Side-chain changes in a nanobody designed against an NlpC/P60 protein

The target is an NlpC/P60 domain-containing protein, or possibly one domain of it: MHPTNDFTDLLGTPFEQMKCWELVAEVYRRSGIELPNYTDVQMGDWQEIREPGEMNVLVFALYGKELDHVGVYIGAGNFIHATQKSGVCIEHISKYVPRLRHIYRWKGDTNG

The starting nanobody, numbered sequentially rather than by an antibody scheme: EVQLVESGGGLVQAGGSLRLSCVASGIDISSDTMAWYRQPPGNERDWVATILSELIAYADSVKGRFTVSRDNAKNTLYLQMNSLEPEDTATYYCWDRYNEIWGQGTLVTVSS

The predicted pose of the binder on its target:
């Protein structure tokens, strides 16, 4: 049995090749969901939720005070994201909790 | 009428203990990501601790001395502060991520 969040082949992808939203979109594509380009994102397709669950998008103020970074929660306190320093990596959310601003669940059409 | 109200601050000697409370009214904070911050006199607001689901994370400066807990039935977040040091002197604020609100703060003064 393999979890849907096996992303080992993405690890280490340089940020120049896969930025944070592109990483999120790839994770969703592997689960059968085609997300729009970042510029076409509609907030009505996302629900703010209280606690992170698998596949939820985490939104951070990582580099400054504005919302500037995203990743995908993959369970057990871990999330996958693309960073300028390390590229695509999996890290524990505890490292970033002071920066966490939103937790979004996709509510767009996934079953037609 | 929606607010977070901190209490439990006061004057305490170094080495002493205080417990801060953050009571929410007009909103339900059950299972929310919540945090404690503090603002030392004349300084910026610093992160102290976050509770996120079952994860509790602490700033290095308070780890081992401070403990966060929550009573969802009372809609209250707590900060138990032990082994207080003069450097812990600050106004302490609670913050609720989901509702994006801050409390008014409670002053803690630790005398040498």
């Amino acid at each position: 049995m393999h979890p849907t969040n096996d992303f080992t082949d993405l690890l280490g992808t340089p940020f120049e090749q896969m930025k944070c939203w592109e990483l999120v979109a790839e994770v969703y594509r592997r689960s059968g969901i085609e997300l729009p380009n970042y510029t076409d994102v509609q907030m009505g397709d996302w629900q703010e939720i209280r606690e992170p669950g698998e596949m939820n998008v985490l939104v951070f103020a990582l580099y400054g005070k504005e919302l500037d970074h995203v990743g995908v929660y993959i369970g057990a306190g871990n999330f996958i994201h693309a960073t300028q320093k390390s590229g695509v990596c999996i890290e524990h959310i505890s490292k970033y909790v002071p920066r966490l601003r939103h937790i979004y669940r996709w509510k767009g059409d996934t079953n037609g | 009428e929606v607010q977070l109200v901190e209490s439990g601050g006061g004057l305490v000697q170094a080495g002493g203990s205080l417990r801060l409370s953050c009571v929410a009214s007009g909103i339900d904070i059950s299972s929310d990501t919540m945090a404690w911050y503090r603002q030392p006199p004349g300084n910026e607001r610093d992160w102290v601790a976050t509770i996120l689901s079952e994860l509790i994370a602490y700033a290095d400066s308070v780890k081992g001395r401070f403990t966060v807990s929550r009573d969802n039935a009372k809609n209250t977040l707590y900060l138990q502060m032990n082994s207080l040091e003069p450097e812990d002197t600050a106004t302490y604020y609670c913050w609720d991520r989901y509702n994006e609100i801050w409390g008014q703060g409670t002053l803690v003064t630790v005398s040498s």

All structures and binding outcomes here are computed predictions, and none has been measured in an experiment.

Problem: In the binder, Ser53 of CDR2 hydrogen-bonds to target Glu51. Arg97 of CDR3 forms a salt bridge with target Glu48, hydrogen-bonds to the target backbone at Ile49, Arg50 and Arg101, and lies against target Leu100, Arg101 and Ile103. Suppose Ser53→Ile and Arg97→Thr were introduced together. What would happen to binding?

Solution: It is predicted to weaken greatly, and no reliable bound arrangement emerges. Isoleucine lacks serine's hydroxyl, and threonine has neither arginine's reach nor its charge, so either change could be responsible. The starting design remains the reference, the best design so far, on which each round builds.

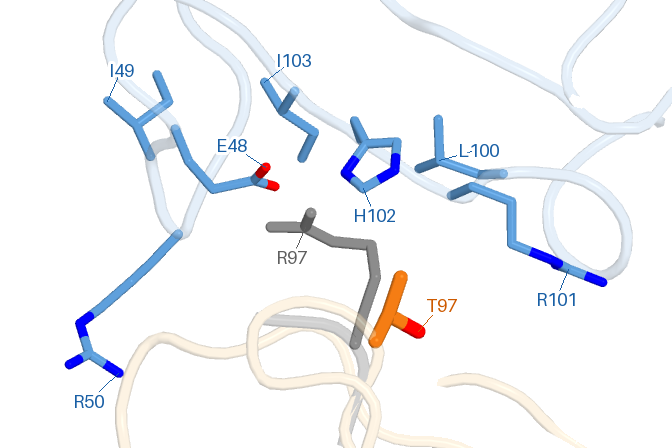
Binder Arg97→Thr is overlaid on the earlier pose, with the old side chain gray, the new one orange and target residues, including Glu48, Arg101 and Ile103, blue. In every panel, a dashed line is a polar contact in that particular model; a bond that most other predictions lack is treated as absent in the text.

Problem: Binder Ser30, in CDR1, has no lasting contact with the target. What does Ser30→Asn do to binding?

Solution: It sharply weakens predicted binding, leaving the nanobody without a dependable position on the target. The contacts do not explain this result. Ser30 stays.

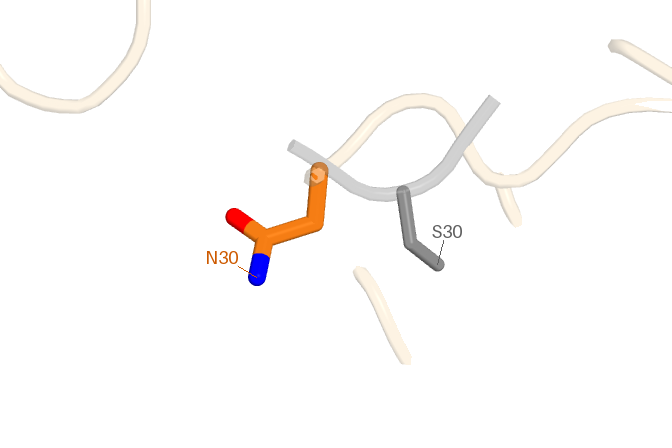
Binder Ser30→Asn is overlaid on the earlier pose, with no target residue near enough to draw.

Problem: Binder Leu52, in CDR2, rests against target Pro52 and Ile93. Might the Leu52→Arg variant be expected to bind more poorly?

Solution: Yes, much poorer binding is expected, with no convincing complex. Leucine suits this nonpolar patch, whereas arginine probably brings too much length and a charge that is costly to bury. The reference keeps its leucine.

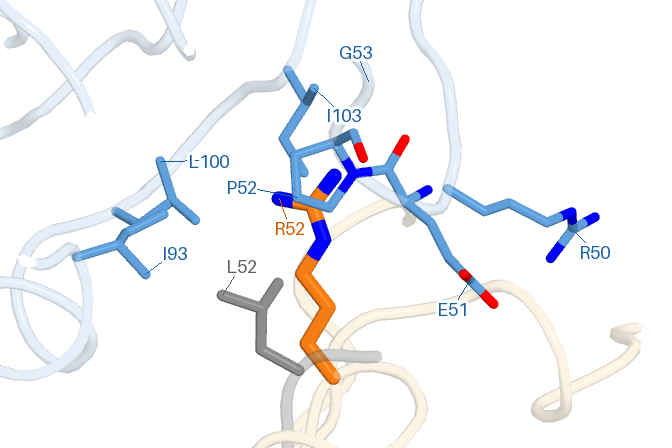
Binder Leu52→Arg is overlaid on the earlier pose near target Pro52, Ile93 and Leu100.

Problem: Binder Asp32, in CDR1, leans on target Arg50 and forms a salt bridge with it, while binder Ser53 hydrogen-bonds to target Glu51. Suppose Asp32→Ser and Ser53→Asp were introduced. How would binding respond?

Solution: It is expected to fall steeply, and the binder's placement becomes uncertain. The pair removes a negative charge beside a positive target residue and adds one beside a negative residue. Both could hurt, but this round cannot separate them. Neither is kept.

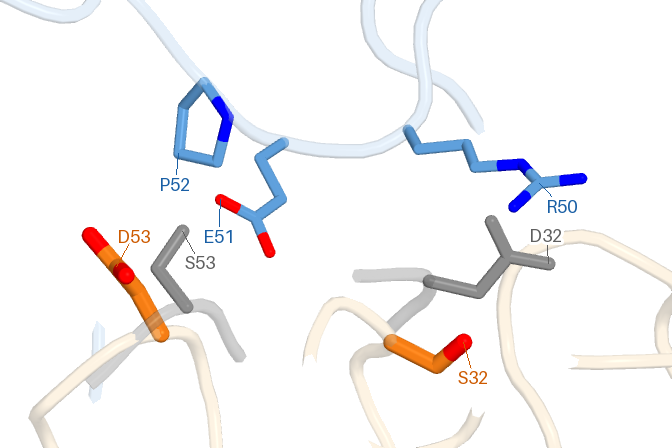
Binder Asp32→Ser and Ser53→Asp appear with target Arg50, Glu51 and Pro52.

Problem: Binder Tyr98, in CDR3, lies along target Glu48, Ile49 and Arg50, while binder Ser30 has no regular partner. What do Ser30→Thr and Tyr98→Phe do to binding?

Solution: They strengthen predicted binding, and the variant becomes the reference. Phe98 covers the same target residues, which suggests that the aromatic ring does the work and the hydroxyl is dispensable. Thr30 still makes no consistent contact. The contacts do not account for the gain, and neither change can be credited alone.

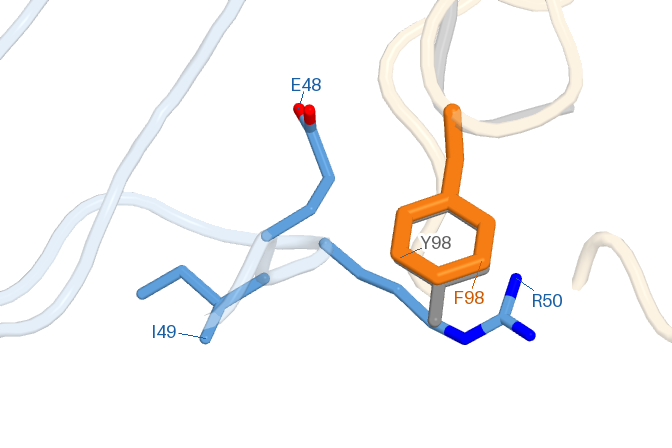
Binder Tyr98→Phe appears beside target Glu48, Ile49 and Arg50.

Problem: Binder Thr33, in CDR1, only grazes target Arg50 and Ile103, and binder Phe98 covers the target stretch from Glu48 to Arg50. Might a variant with Thr33→Phe and Phe98→Pro bind more poorly?

Solution: Yes, far poorer binding is predicted, without a clear docking position. Proline removes the aromatic surface and may distort CDR3, while a large ring at binder position 33 may crowd the interface. The reference stands.

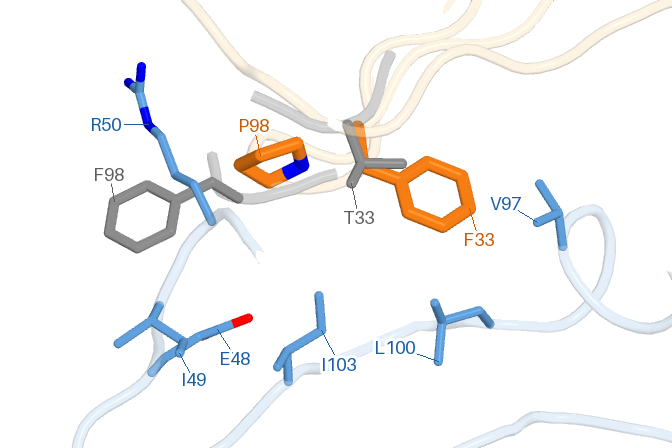
Binder Phe98→Pro and Thr33→Phe appear with target residues including Glu48, Arg50 and Ile103.

Problem: In the binder's CDR2, Glu54 makes no persistent contact, and Ala57 just brushes target Ser94 and Val97. Suppose Glu54→Lys and Ala57→Tyr were introduced. What would happen to binding?

Solution: It is predicted to improve, and both changes enter the reference. Tyr57 settles against Ser94 and Val97 on a target helix, while Lys54 finds no steady partner. Elsewhere, binder Trp95 gains contact with target Arg101, binder Trp47 loses contact with target Val97, and binder Ser53 loses its hydrogen bond to target Glu51. The ring plausibly fills space that alanine leaves empty, though the charge reversal may also contribute.

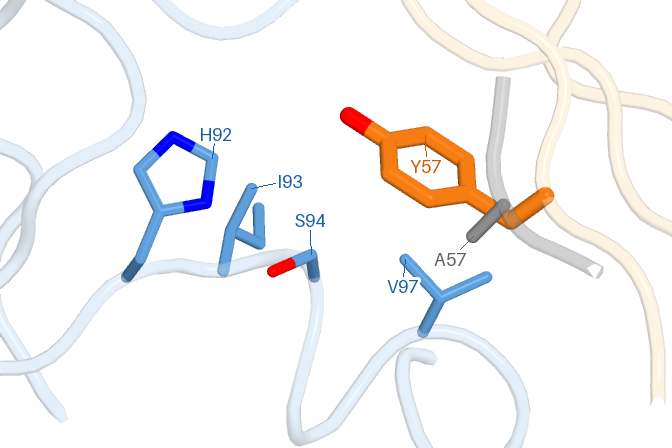
Binder Ala57→Tyr appears beside target His92, Ile93, Ser94 and Val97.

Problem: Binder Tyr57 now sits against target Ser94 and Val97. What does Tyr57→Phe do to binding?

Solution: It greatly weakens modelled binding, so tyrosine stays. Yet Phe57 still meets both target residues and adds target Ile93. Binder Ser31 and Ser53 gain hydrogen bonds to target Glu51, and binder Trp47 regains target Val97. These contacts do not explain the loss. Tyrosine's hydroxyl seems to matter, perhaps because it suits a partly exposed site.

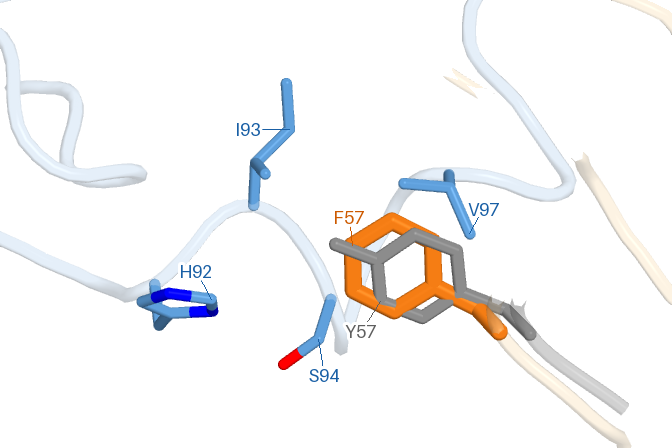
Binder Tyr57→Phe appears beside target His92, Ile93, Ser94 and Val97.

Problem: In the reference, Ser31 of CDR1 touches target Arg50, and binder Tyr57 touches target Ser94 and Val97. Might Ser31→Tyr with Tyr57→Trp be expected to reduce binding?

Solution: Yes, a large reduction is expected, and the complex is no longer well defined. Both side chains grow, and either might be too bulky for its place. Both changes are discarded.

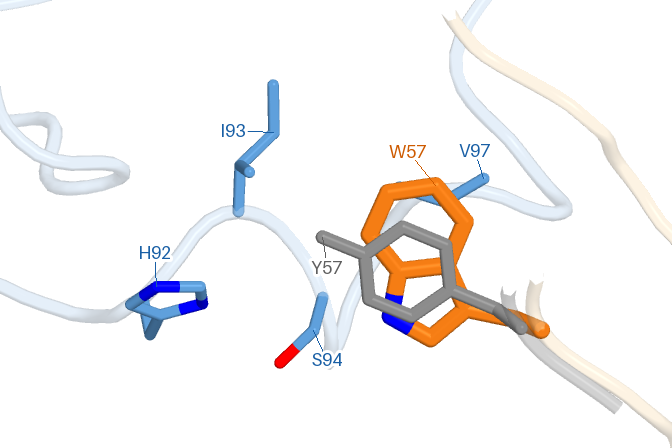
Binder Tyr57→Trp appears beside target His92, Ile93, Ser94 and Val97.

Problem: Binder Arg97 pairs with target Glu48, hydrogen-bonds to the target backbone and rests on target Arg101 and Ile103. Its neighbor Phe98 lies along target Glu48, Ile49 and Arg50. Suppose Arg97→Thr and Phe98→Asp were introduced. What would follow?

Solution: Predicted binding would drop heavily, with no trustworthy placement of the nanobody. Threonine probably cannot sustain arginine's network, and aspartate replaces a ring with a charge that target Glu48 may repel. The reference is unchanged.

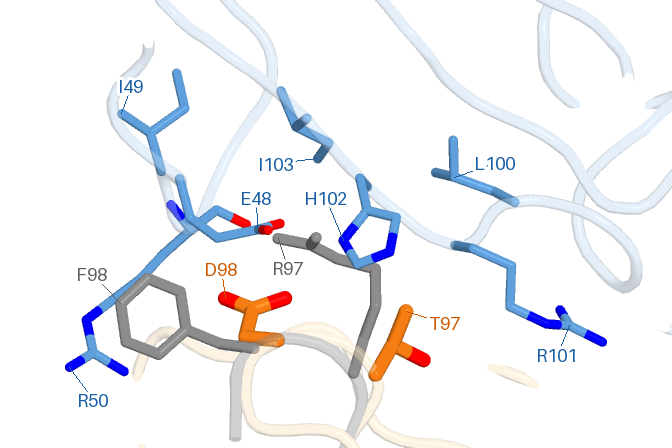
Binder Arg97→Thr and Phe98→Asp are overlaid on the earlier pose near target Glu48, Ile49, Arg50 and Arg101.

Problem: Binder Tyr57 meets the target helix at Ser94 and Val97, while binder Arg97 holds target Glu48 and the nearby backbone. What do Tyr57→Ala and Arg97→Thr do to binding?

Solution: They weaken it severely in the prediction, which yields no settled complex, and neither is adopted. Earlier references dock with alanine at position 57, so losing the arginine is the likelier cause of the disruption, although both changes may cost something.

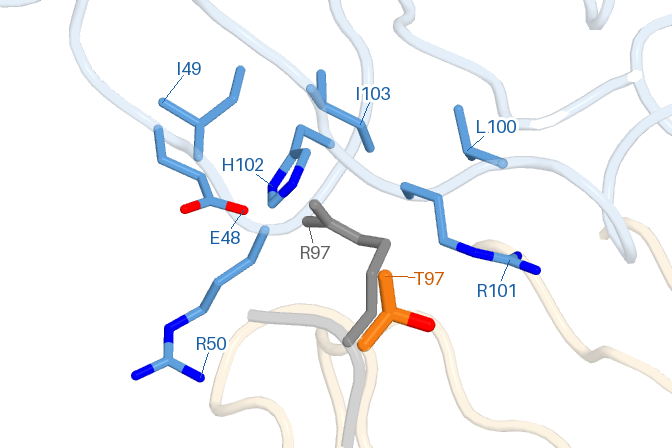
Binder Arg97→Thr appears among target residues including Glu48, Arg101 and Ile103.

Problem: Binder Arg97 links the side chain of target Glu48 with the backbone of target Ile49, Arg50 and Arg101. Might a variant carrying only Arg97→Ser bind more poorly?

Solution: Yes, it is expected to bind far more poorly, and no credible binding mode remains. This round isolates the arginine. Its long side chain ends in a positive group that donates hydrogen bonds in several directions, a role that small, neutral serine presumably cannot fill. Arg97 is retained.

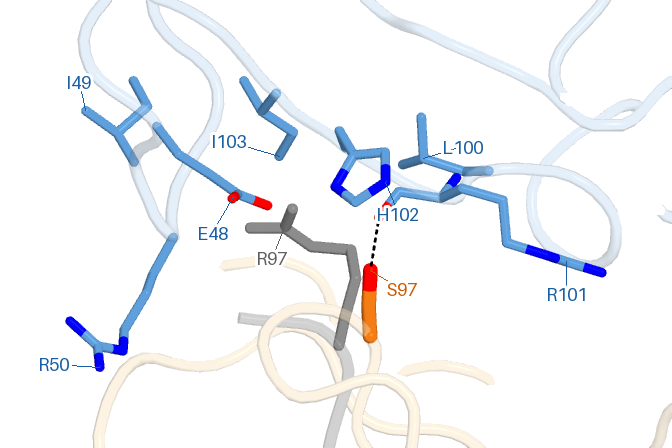
Binder Arg97→Ser appears among target residues including Glu48, Ile49, Arg50 and Arg101.

Problem: Binder Leu52 nestles against target Pro52 and Ile93. Suppose Leu52→Val were introduced. What would happen to binding?

Solution: It is predicted to become much weaker, with the binder's position left in doubt. Valine is nonpolar too, but it is shorter and branches closer to the backbone. Together with the arginine result, this suggests that the patch needs leucine's reach and shape as well as its hydrophobicity. Leucine stays.

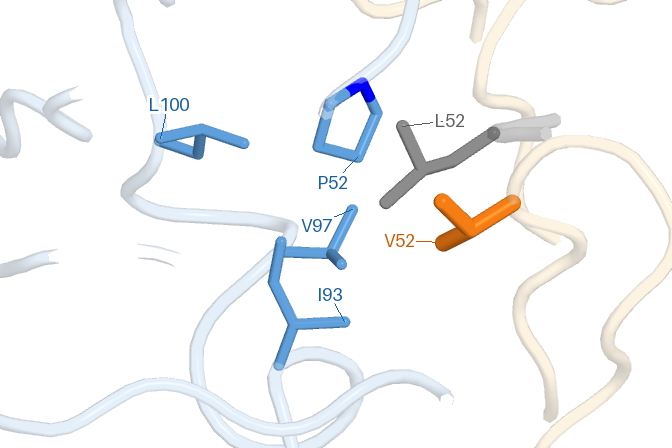
Binder Leu52→Val appears with target Pro52, Ile93, Val97 and Leu100.

Problem: Binder Arg97 forms its salt bridge with target Glu48, and binder Phe98 presses on target Glu48, Ile49 and Arg50. What do Arg97→Asp and Phe98→Ile do to binding?

Solution: They cause a large loss of computed binding and leave no reliable fit. Aspartate likely turns attraction to target Glu48 into repulsion, and isoleucine may be a poor substitute for a flat ring, but their shares are unknown. Neither is carried forward.

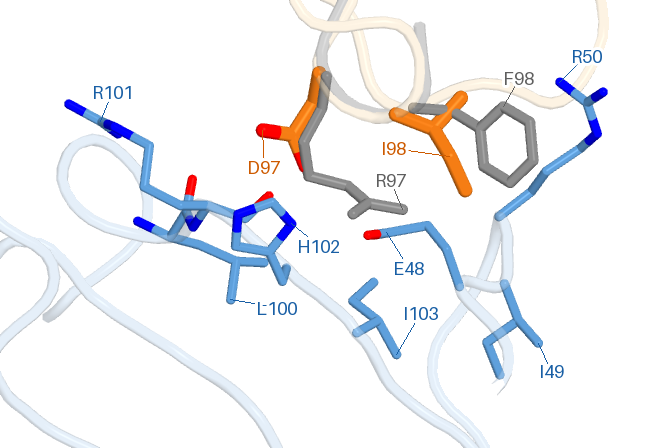
Binder Arg97→Asp and Phe98→Ile are overlaid on the earlier pose near target Glu48, Ile49, Arg50 and Arg101.

Problem: Binder Ile56, in CDR2, has no sustained contact with the target. Might the Ile56→Pro variant be expected to bind more poorly?

Solution: No; it is predicted to bind better, and it becomes the reference. Pro56 has no steady target partner either, but binder Ser31 gains a hydrogen bond to target Glu51. Proline restricts the backbone and may steady the segment carrying binder Leu52 and Tyr57, though the contacts do not establish this.

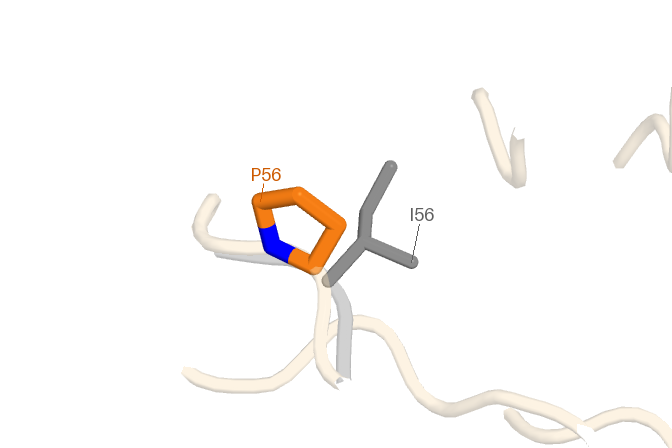
Binder Ile56→Pro is shown with no target residue near enough to draw.

Problem: Binder Thr50, in CDR2, touches target Val97. Binder Arg97 pairs with target Glu48, hydrogen-bonds to the backbone of target Ile49 and Arg101, and lies against target Arg101 and Ile103. Suppose Thr50→Ile and Arg97→Tyr were introduced. What would happen to binding?

Solution: It is expected to weaken drastically, with no dependable complex. Tyrosine is large but uncharged, so it probably cannot replace arginine's interactions. The effect of Thr50→Ile alone remains unknown, and the reference keeps both of its residues.

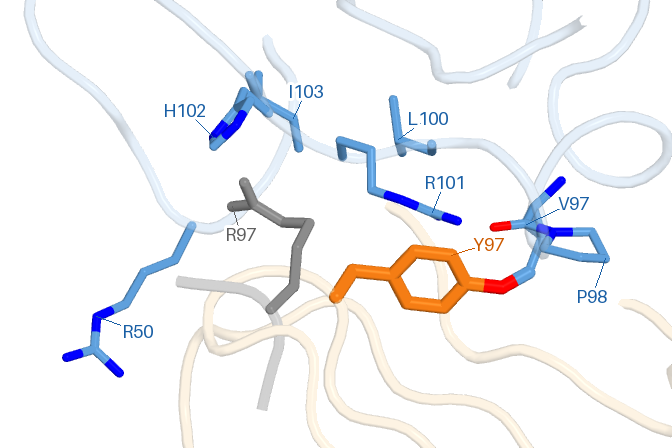
Binder Arg97→Tyr appears among target residues including Arg50, Leu100, Arg101 and Ile103.

The best design overall carries Ser30→Thr, Glu54→Lys, Ile56→Pro, Ala57→Tyr and Tyr98→Phe: EVQLVESGGGLVQAGGSLRLSCVASGIDITSDTMAWYRQPPGNERDWVATILSKLPYYADSVKGRFTVSRDNAKNTLYLQMNSLEPEDTATYYCWDRFNEIWGQGTLVTVSS

It is predicted to bind far better than the starting nanobody, with moderate confidence in the modelled interface.

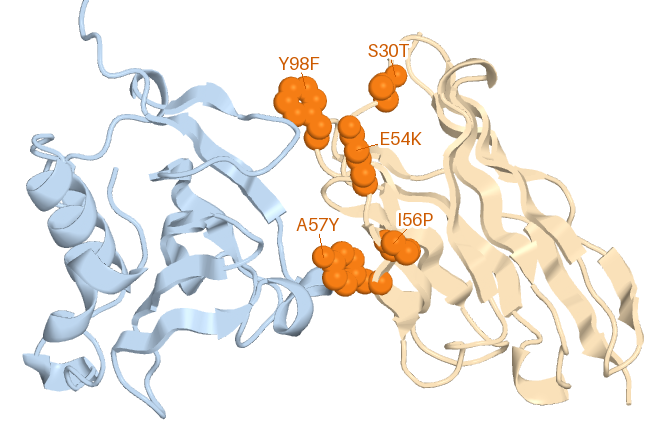
The final complex shows the target in pale blue, the binder in pale orange and the side chains that differ from the start as orange spheres.

Against this target, the predictions favor arginine at binder position 97, reaching target Glu48 and the nearby backbone, beside an aromatic ring at 98 that covers target Glu48 to Arg50. They favor leucine at binder position 52 for the nonpolar patch of target Pro52, Ile93 and Leu100, and tyrosine, hydroxyl included, at binder position 57 for target Ser94 and Val97. Proline at binder position 56 appears to help indirectly. The best model also pairs binder Asp32 with target Arg50, binder Ser31 with target Glu51, and binder Trp47 and Thr50 with the target helix, though none of these is tested alone.

The predictions disfavor losing binder Arg97, shortening or charging binder Leu52, and putting phenylalanine at binder position 57. On the weaker evidence of paired changes, they also discourage new negative charges near target Glu48 or Glu51 and bulky rings at binder positions 31 and 33. Even positions without steady contacts call for care, since asparagine at binder position 30 is strongly disfavored while threonine is tolerated.